# Shaping a minibinder for a DUF1642 protein

Our target is a DUF1642 domain-containing protein from Lentisphaerota, or possibly one domain of it.

Target sequence: MLKFNEIQEAYDYVAFCNPGEAAAYVGKEQGRVVLIPSEMAADDQEIQAAYREIEEGEWLQIPDKYDLGLGKELVFRFAAGRLSGPEQDKVERIFSHRGAYGNWKDFLCERGLLQEWYDFSEQAEVEALKDWLDFNQVTYEDENGNVVTPSPKEW

Starting binder: GPMAQKGAFQAGLDEKMKEVKAELEKAKTKILKGDVKQGYKFAAYAFFLRKQLEEEMKKAEPEKKAEYQKAIDSLHNARKELTRLAAEKKEDLN

Predicted complex (target, then binder):
């Protein structure tokens, strides 16, 4: 049985890497997650072994954070729900300069919102991945051990 | 008779988790100094170790499965904390 936590761990790894450095796959029929790790983390033999696992059958590539809209778009979603207009303008200025996430973290700390941001980010990631799994008609075991079956396709 | 391997399995799990915690703290220190590659290394290590621990848990005596699950949960949380730290540091350097 595919486990959501394993899918999420593979996603988090790939999302951390630069584009093209790593990839991860879900085998709907195979019931497995395969991580193609970065050269920074694995030798050629390990990487080739991972590629051999996905040579046959159908595999779904796990989308990256940009595919799921979990980049800076998420920052502005958080801000829109919680900050005043002038504060939102300041967030836009923060994200127009280098060091944006450091300044964002400082901004949140000053307002006591840092932990709320981490919780919001985690929940957005979980929701996006579960939506992706549902869209692709994948059955999986969620974080609580419950089996989730996909929504019936409309016609 | 030959020494039984009783307890070697539990001693191996406890020792491995101590090693994981030591690796985590070393990786955190290096990431804070800008070496975000340590996040890549730890996350891959944690991913493959979790798979190994799950296979061992399937074979384990029922009374030991809870210890494996606690180790798996601890590993999962450590990985999430470290990759969050590394991702934030990586984006700050950009």
């Amino acid at each position: 049985m595919l486990k959501f936590n394993e899918i999420q761990e593979a996603y988090d790894y790939v999302a951390f890497c630069n584009p093209g450095e790593a990839a991860a796959y879900v085998g709907k029929e195979q019931g497995r997650v395969v991580l193609i790790p970065s050269e920074m983390a694995a030798d050629d033999q390990e990487i080739q072994a991972a590629y051999r696992e996905i040579e046959e059958g159908e595999w779904l590539q796990i989308p990256d954070k940009y595919d799921l809209g979990l980049g800076k778009e998420l920052v502005f979603r958080f801000a829109a729900g919680r900050l005043s207009g002038p504060e939102q303008d300041k967030v836009e200025r923060i994200f127009s300069h280098r060091g944006a996430y450091g300044n964002w973290k400082d901004f949140l700390c000053e307002r006591g919102l840092l932990q709320e941001w981490y919780d919001f980010s985690e929940q957005a990631e979980v929701e996006a991945l579960k939506d992706w799994l549902d869209f692709n008609q994948v059955t999986y075991e969620d974080e609580n051990g419950n089996v989730v079956t996909p929504s019936p396709k409309e016609w | 008779g030959p020494m039984a391997q009783k307890g070697a399995f539990q001693a191996g799990l406890d020792e491995k988790m101590k090693e994981v915690k030591a690796e985590l703290e070393k990786a955190k220190t290096k990431i804070l100094k800008g070496d975000v590659k340590q996040g890549y290394k730890f996350a891959a290590y944690a991913f493959f170790l979790r798979k190994q621990l799950e296979e061992e848990m399937k074979k384990a005596e029922p009374e030991k499965k809870a210890e494996y699950q606690k180790a798996i949960d601890s590993l999962h949380n450590a990985r999430k904390e470290l990759t969050r730290l590394a991702a934030e540091k990586k984006e700050d350097l950009n």

Every structure and binding outcome here is computed, not measured.

## 1. A44M, R50K and R84H

On the binder's third helix, A44 rests against target Y13, and R50 touches target E6 and salt-bridges E9. On the fourth, R84 meets target Y118. With A44M, R50K and R84H, the binder likely ranks below the start, which remains our working design.

The variant has no reliable placement on the target, so we cannot trace the loss to a contact.

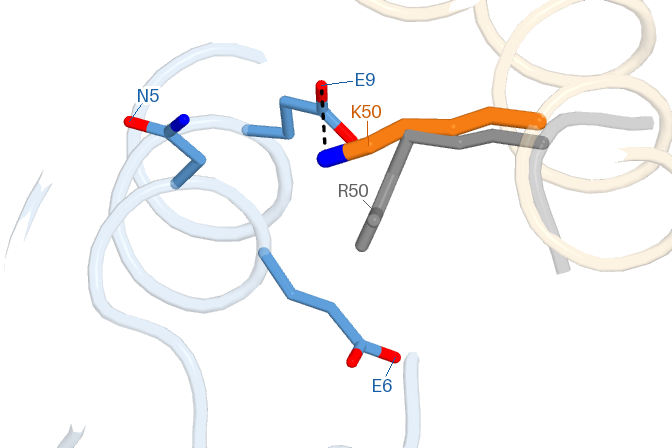
R50K near target N5, E6 and E9, with the old side chain gray, the new one orange and target residues blue. Each close-up shows one of several predicted models, with close polar atoms joined by dashes; the text goes by what most predictions agree on, which may be fewer bonds.

## 2. A43R and R84H

Now we pair R84H with A43R, replacing a third-helix alanine that touches target Y13. Predicted affinity turns out lower.

Again, the binding geometry is uncertain. A charged arginine may suit this aromatic surface poorly, but R84H could equally be responsible.

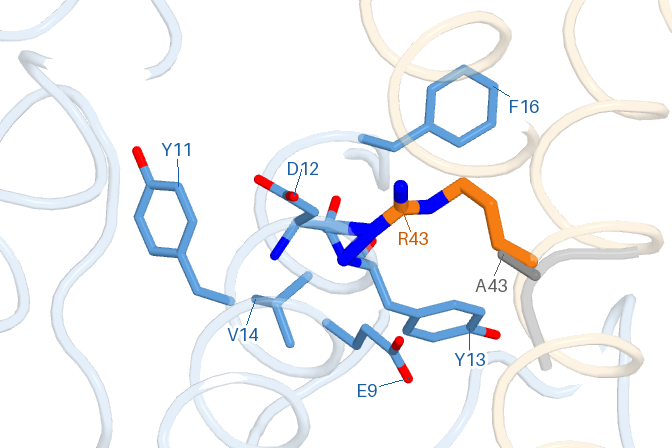
A43R among target E9, D12, Y13 and F16.

## 3. K37Y, R50H and R84L

Binder K37, on the third helix, touches target M40. We replace it along with the arginines facing target E9 and Y118. The binder is now expected to bind less readily.

No trustworthy complex emerges to explain why. Notice, though, that all three variants so far give up R84.

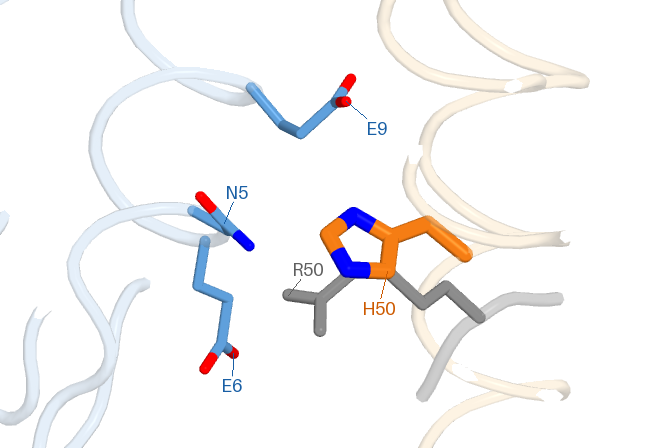
R50H beside target N5, E6 and E9.

## 4. A43L, K59A and L93E

We return to binder A43, against target Y13, and also change K59 and L93, which have no lasting target contacts. With A43L, K59A and L93E, the binder likely ranks far above the working design, and takes its place.

L43 reaches both Y13 and F16 on a target helix, and binder I31 and V36 join it on F16, although binder F47 loses some contacts. A59 stays clear, and E93 only grazes target R98. Leucine's greasy surface against two rings is a plausible explanation, but all three substitutions arrive together.

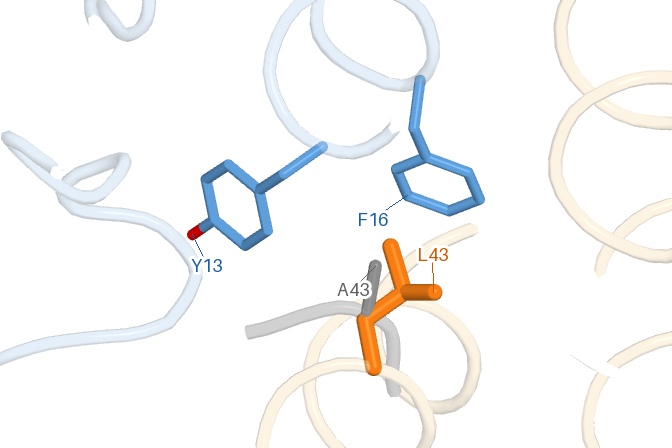
A43L with target Y13 and F16.

## 5. A46I and E54Q

Both positions are on the third helix. Binder A46 has no regular contact, while E54 salt-bridges target K3. Computed affinity following A46I and E54Q comes out higher, so we keep both.

I46 stays off the target, and Q54 just brushes target N5. Why might losing a salt bridge help? In the starting model, E54 also lay near the target's negative E6, so a neutral amide may relieve repulsion. Isoleucine could also contribute within the binder.

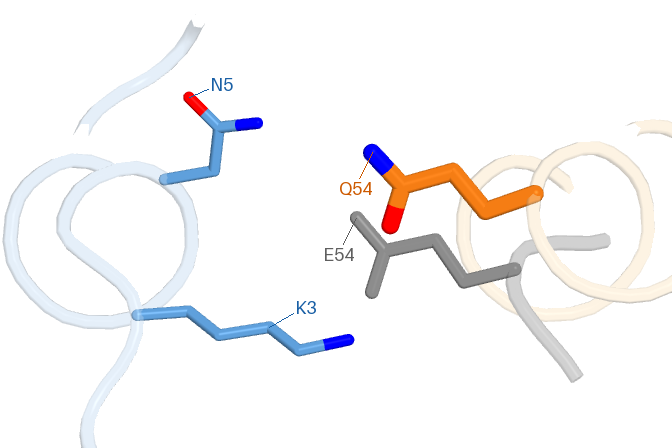
E54Q near target K3 and N5.

## 6. L13M, L32E and T83V

Binder L13 and L32, on the second helix, have no sustained target contacts. T83, on the fourth, lies against target D12 and F16. With these substitutions, the binder is predicted to bind about as readily as before, and we leave them behind.

M13 and E32 remain off the interface. V83 keeps target D12 and trades F16 for A15, a modest shift for a side chain shaped much like threonine.

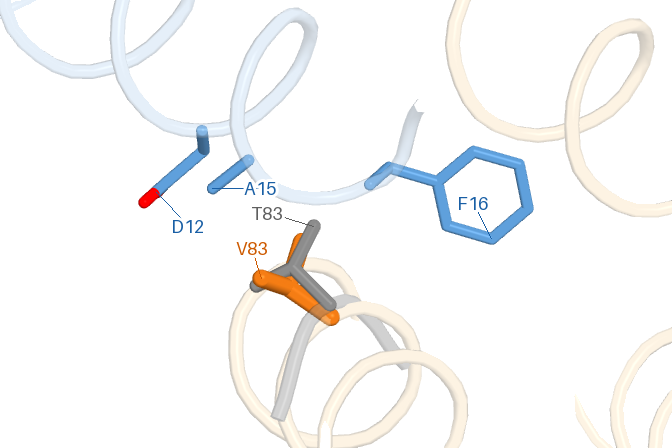
T83V beside target D12, A15 and F16.

## 7. L32E and T83V

Next comes the same pair without L13M, again replacing the threonine against target D12 and F16. This binder likely ranks alongside the working design, which stays.

V83 again meets target D12 and A15. Comparing the two variants suggests that L13M makes little difference.

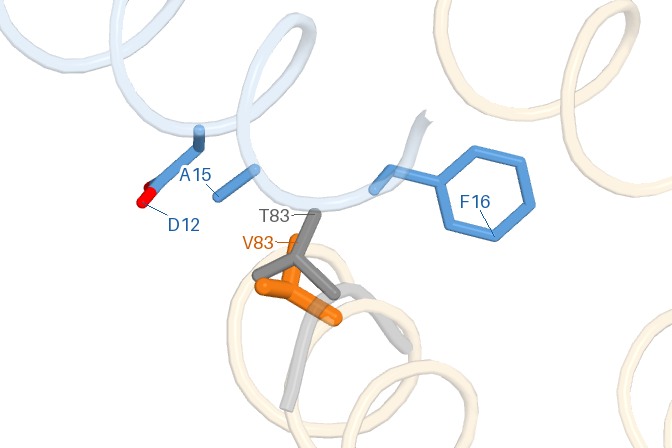
T83V with target D12, A15 and F16.

## 8. A78N and T83V

Here T83V, facing target D12 and F16, accompanies a change at binder A78, a fourth-helix residue without steady contacts. Predicted affinity rises, and both substitutions enter the working design.

V83 touches only target D12, and N78 has no persistent partner. Elsewhere, binder A44 settles against target Y13, and binder Y40 gains a backbone hydrogen bond to it. Since T83V brought no gain alongside L32E, N78 may help indirectly, but the contacts don't settle it.

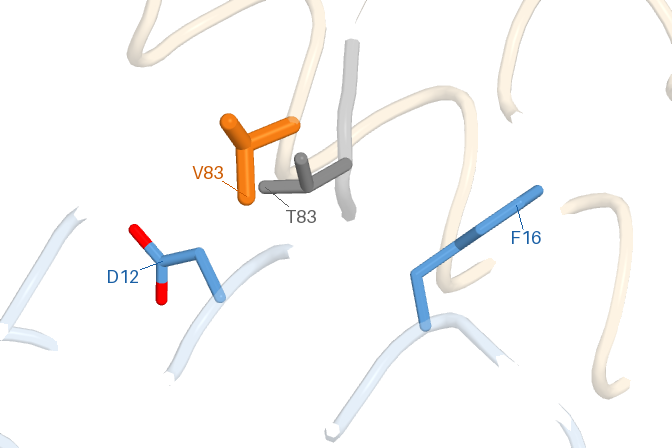
T83V near target D12 and F16.

## 9. Y40V, L43V and R84M

Binder Y40, on the third helix, spans target F16, C17, E21, S38 and M40, and hydrogen-bonds E21. L43 covers target Y13 and F16, and R84 meets Y118. After these substitutions, the binder is modelled to bind far less readily.

V40 retains only target F16 and M40, while V43 and M84 keep their partners. Valine probably cannot cover the ground that a ring does, though the other changes may share the cost.

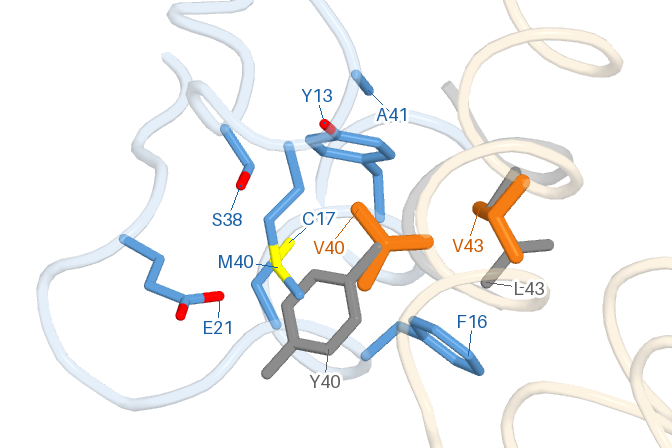
Y40V and L43V among target Y13, F16, C17, E21 and M40.

## 10. R84K, A87R and E88K

Along the fourth helix, R84 touches target Y118, A87 skims F16, and E88 contacts Y101 and salt-bridges K105. With R84K, A87R and E88K, the binder likely falls far below the working design.

We get no dependable pose to inspect. One possibility is repulsion, since we have added positive charge near target K105 and removed its acidic partner.

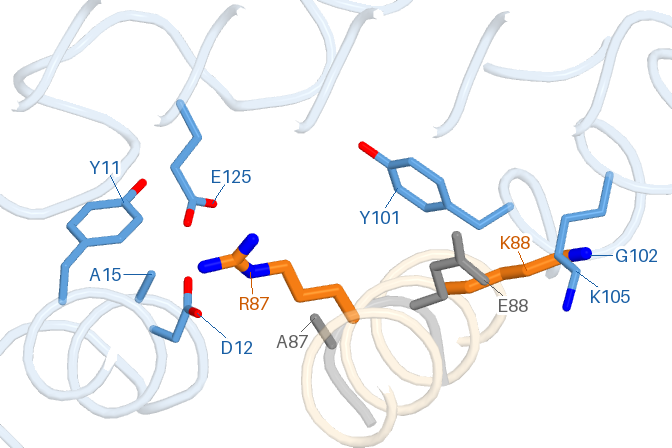
E88K and A87R near target D12, A15, Y101 and K105, with the variant laid onto the earlier design's pose.

## 11. R50F, R79H and V83I

These binder residues face one polar target helix: R50 salt-bridges E9, R79 salt-bridges D12, and V83 touches D12. Computed affinity turns out much lower.

F50 still reaches target N5, E6 and E9, H79 hydrogen-bonds E9, and I83 adds F16. So contact persists, but both salt bridges are gone. We might infer that this acidic stretch wants some positive charge opposite it.

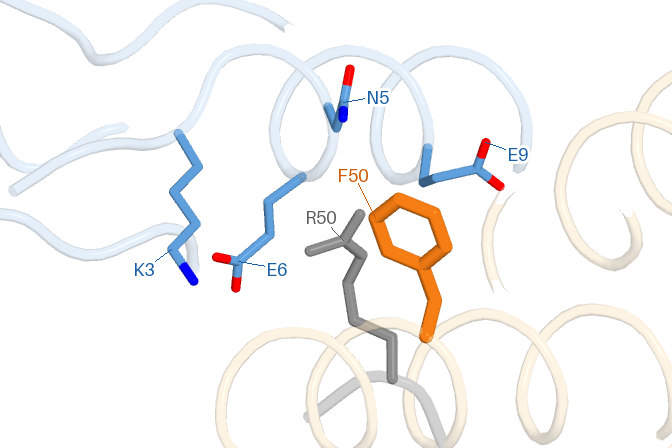
R50F against target K3, N5, E6 and E9.

## 12. L43V, A44R and D92E

Binder L43 and A44 both touch target Y13. Near the binder's end, D92 hydrogen-bonds the backbone of target A100, Y101 and G102. The substituted binder is expected to bind much less readily.

V43 keeps its partners, and R44 even gains a salt bridge to target E46. But E92 loses those hydrogen bonds and merely grazes target G99. Glutamate may be one carbon too long for this site, although we haven't changed it alone.

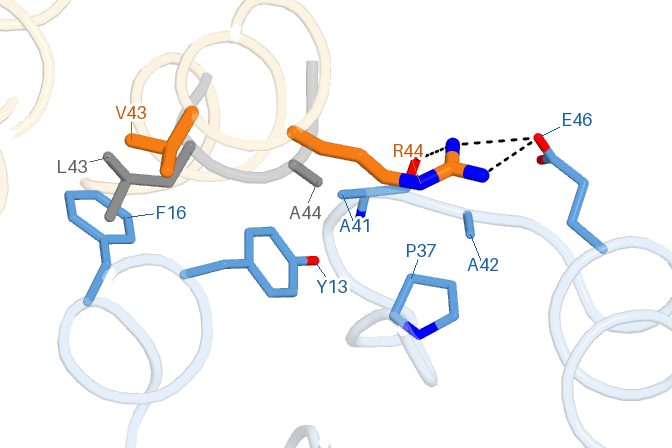
A44R and L43V near target Y13, F16, P37, A41 and E46.

## 13. A86G, E88K and K90L

On the fourth helix, A86 touches target F16, E88 pairs with K105, and K90 hydrogen-bonds N18 and the F16 backbone. With A86G, E88K and K90L, the binder likely ranks below the working design.

All three new residues make only glancing contact. Leucine's side chain cannot hydrogen-bond, lysine cannot salt-bridge K105, and glycine tends to loosen helices. Any of these could contribute.

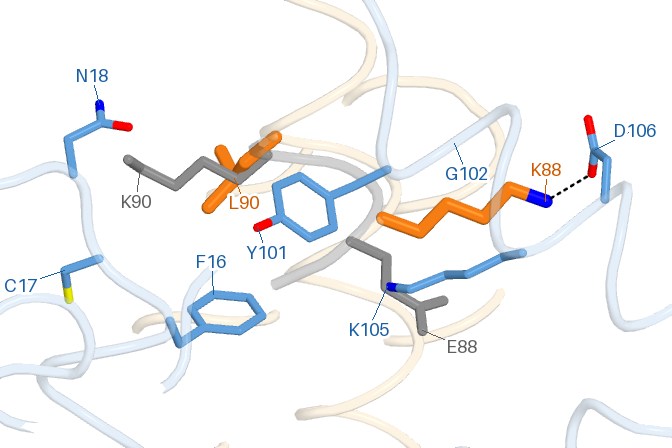
K90L and E88K near target F16, N18, Y101 and K105.

## 14. Y40F and R50Q

Here we remove the hydroxyl from binder Y40, which hydrogen-bonds target E21, and the charge from R50, which pairs with target E9. Predicted affinity is about unchanged, so the working design stays.

F40 loses E21 but still covers a broad patch, including target Y13, F16 and M40. Q50 only brushes target N5 and E9. Neither lost bond seems indispensable here, perhaps because the ring supplies most of what position 40 needs.

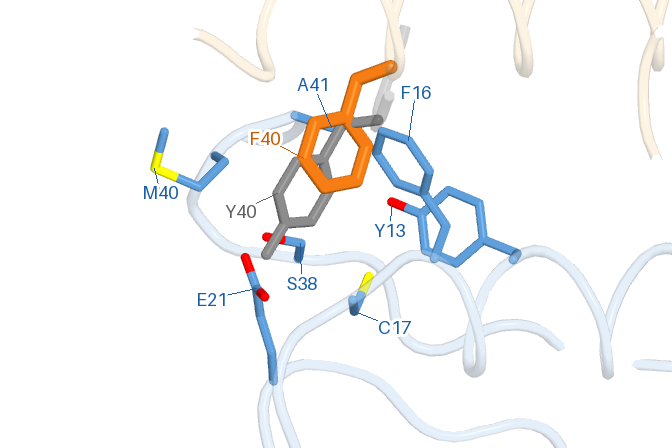
Y40F among target Y13, F16, E21 and M40, with the old binder laid onto the new pose.

## 15. K41H and A86L

Binder K41, on the third helix, lightly touches target M40 and A41, while A86 sits against target F16. With K41H and A86L, the binder is predicted to bind far less readily.

H41 remains peripheral. L86, despite its size, makes only faint contact with F16, and binder Y40 loses target C17 and its hydrogen bond to E21. Leucine may crowd the site and shift the binder, though K41H could also matter.

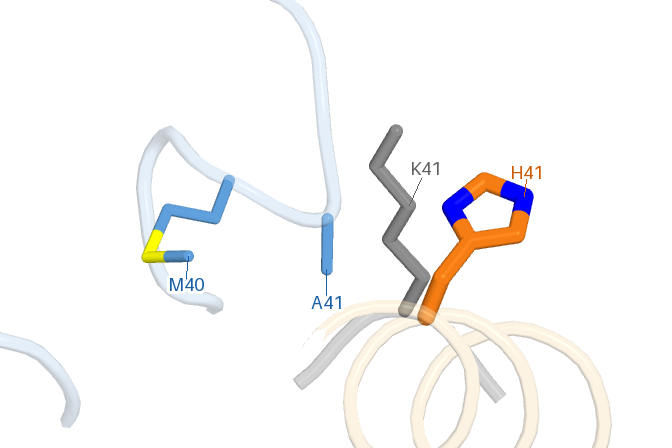
K41H beside target M40 and A41.

## 16. R50L, V83A and K90N

Binder R50 pairs with target E9, V83 touches D12, and K90 lies along F16 and C17 while hydrogen-bonding that region. With these substitutions, the binder likely ranks well below the working design.

L50 keeps only a contact with E9, and A83 leaves D12. N90 preserves the hydrogen bonds to target N18 and the F16 backbone, but loses lysine's packing. Shortening three side chains probably leaves the interface underfilled.

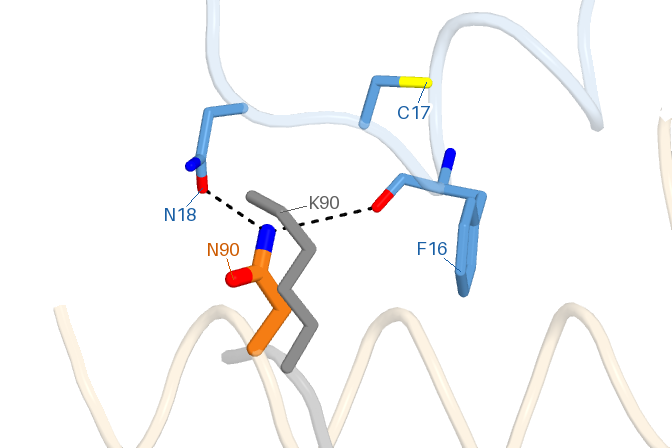
K90N with target F16, C17 and N18.

## 17. Y40F and R84K

We again replace the tyrosine that reaches target E21, now alongside R84K, opposite target Y118. Computed affinity turns out far lower.

F40 touches only target F16, C17 and M40, and binder K90 loses its hydrogen bond to target N18. K84 still meets Y118. Because Y40F was tolerated with R50Q, suspicion falls on R84K or the combination. Arginine's flat guanidinium group may suit the tyrosine ring better than lysine does.

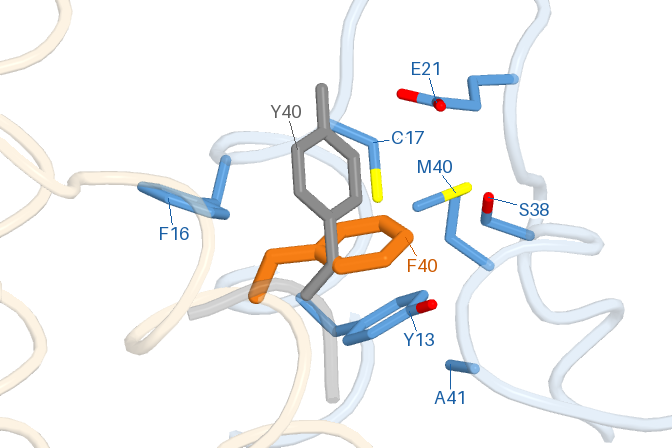
Y40F near target F16, C17, E21 and M40.

## What the predictions favor

The best design comes from variant 8 and carries A43L, A46I, E54Q, K59A, A78N, T83V and L93E. It is predicted to bind far better than the start, with a confidently modelled interface.

Final binder: GPMAQKGAFQAGLDEKMKEVKAELEKAKTKILKGDVKQGYKFLAYIFFLRKQLQEEMKAAEPEKKAEYQKAIDSLHNNRKELVRLAAEKKEDEN

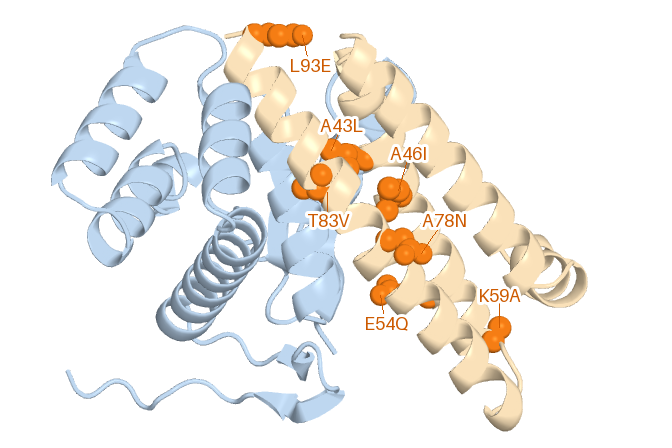
The final complex, with the target pale blue, the binder pale orange and side chains that differ from the start as orange spheres.

So what does this target want? Our substitutions came in groups, so these preferences are inferences. Around target Y13 and F16, the predictions favor a ring at binder position 40, leucine at 43, and alanine at 44 and 86. Binder F47 and F48 extend that nonpolar contact toward target L35.

Opposite the target's acidic E6, E9 and D12, they favor binder K51 and R79, arginine or glutamine at 50, and neutral glutamine at 54. Further along the fourth helix, they favor R84 against target Y118, E88 against K105, K90 beside F16 and N18, and a short aspartate at 92 against the target backbone.

They argue against shrinking the binder's side chains at 40 and 43, adding bulk at 44 or 86, and facing target K105 with another lysine. Be wary, too, of replacing R84: every variant that does so is predicted to bind worse.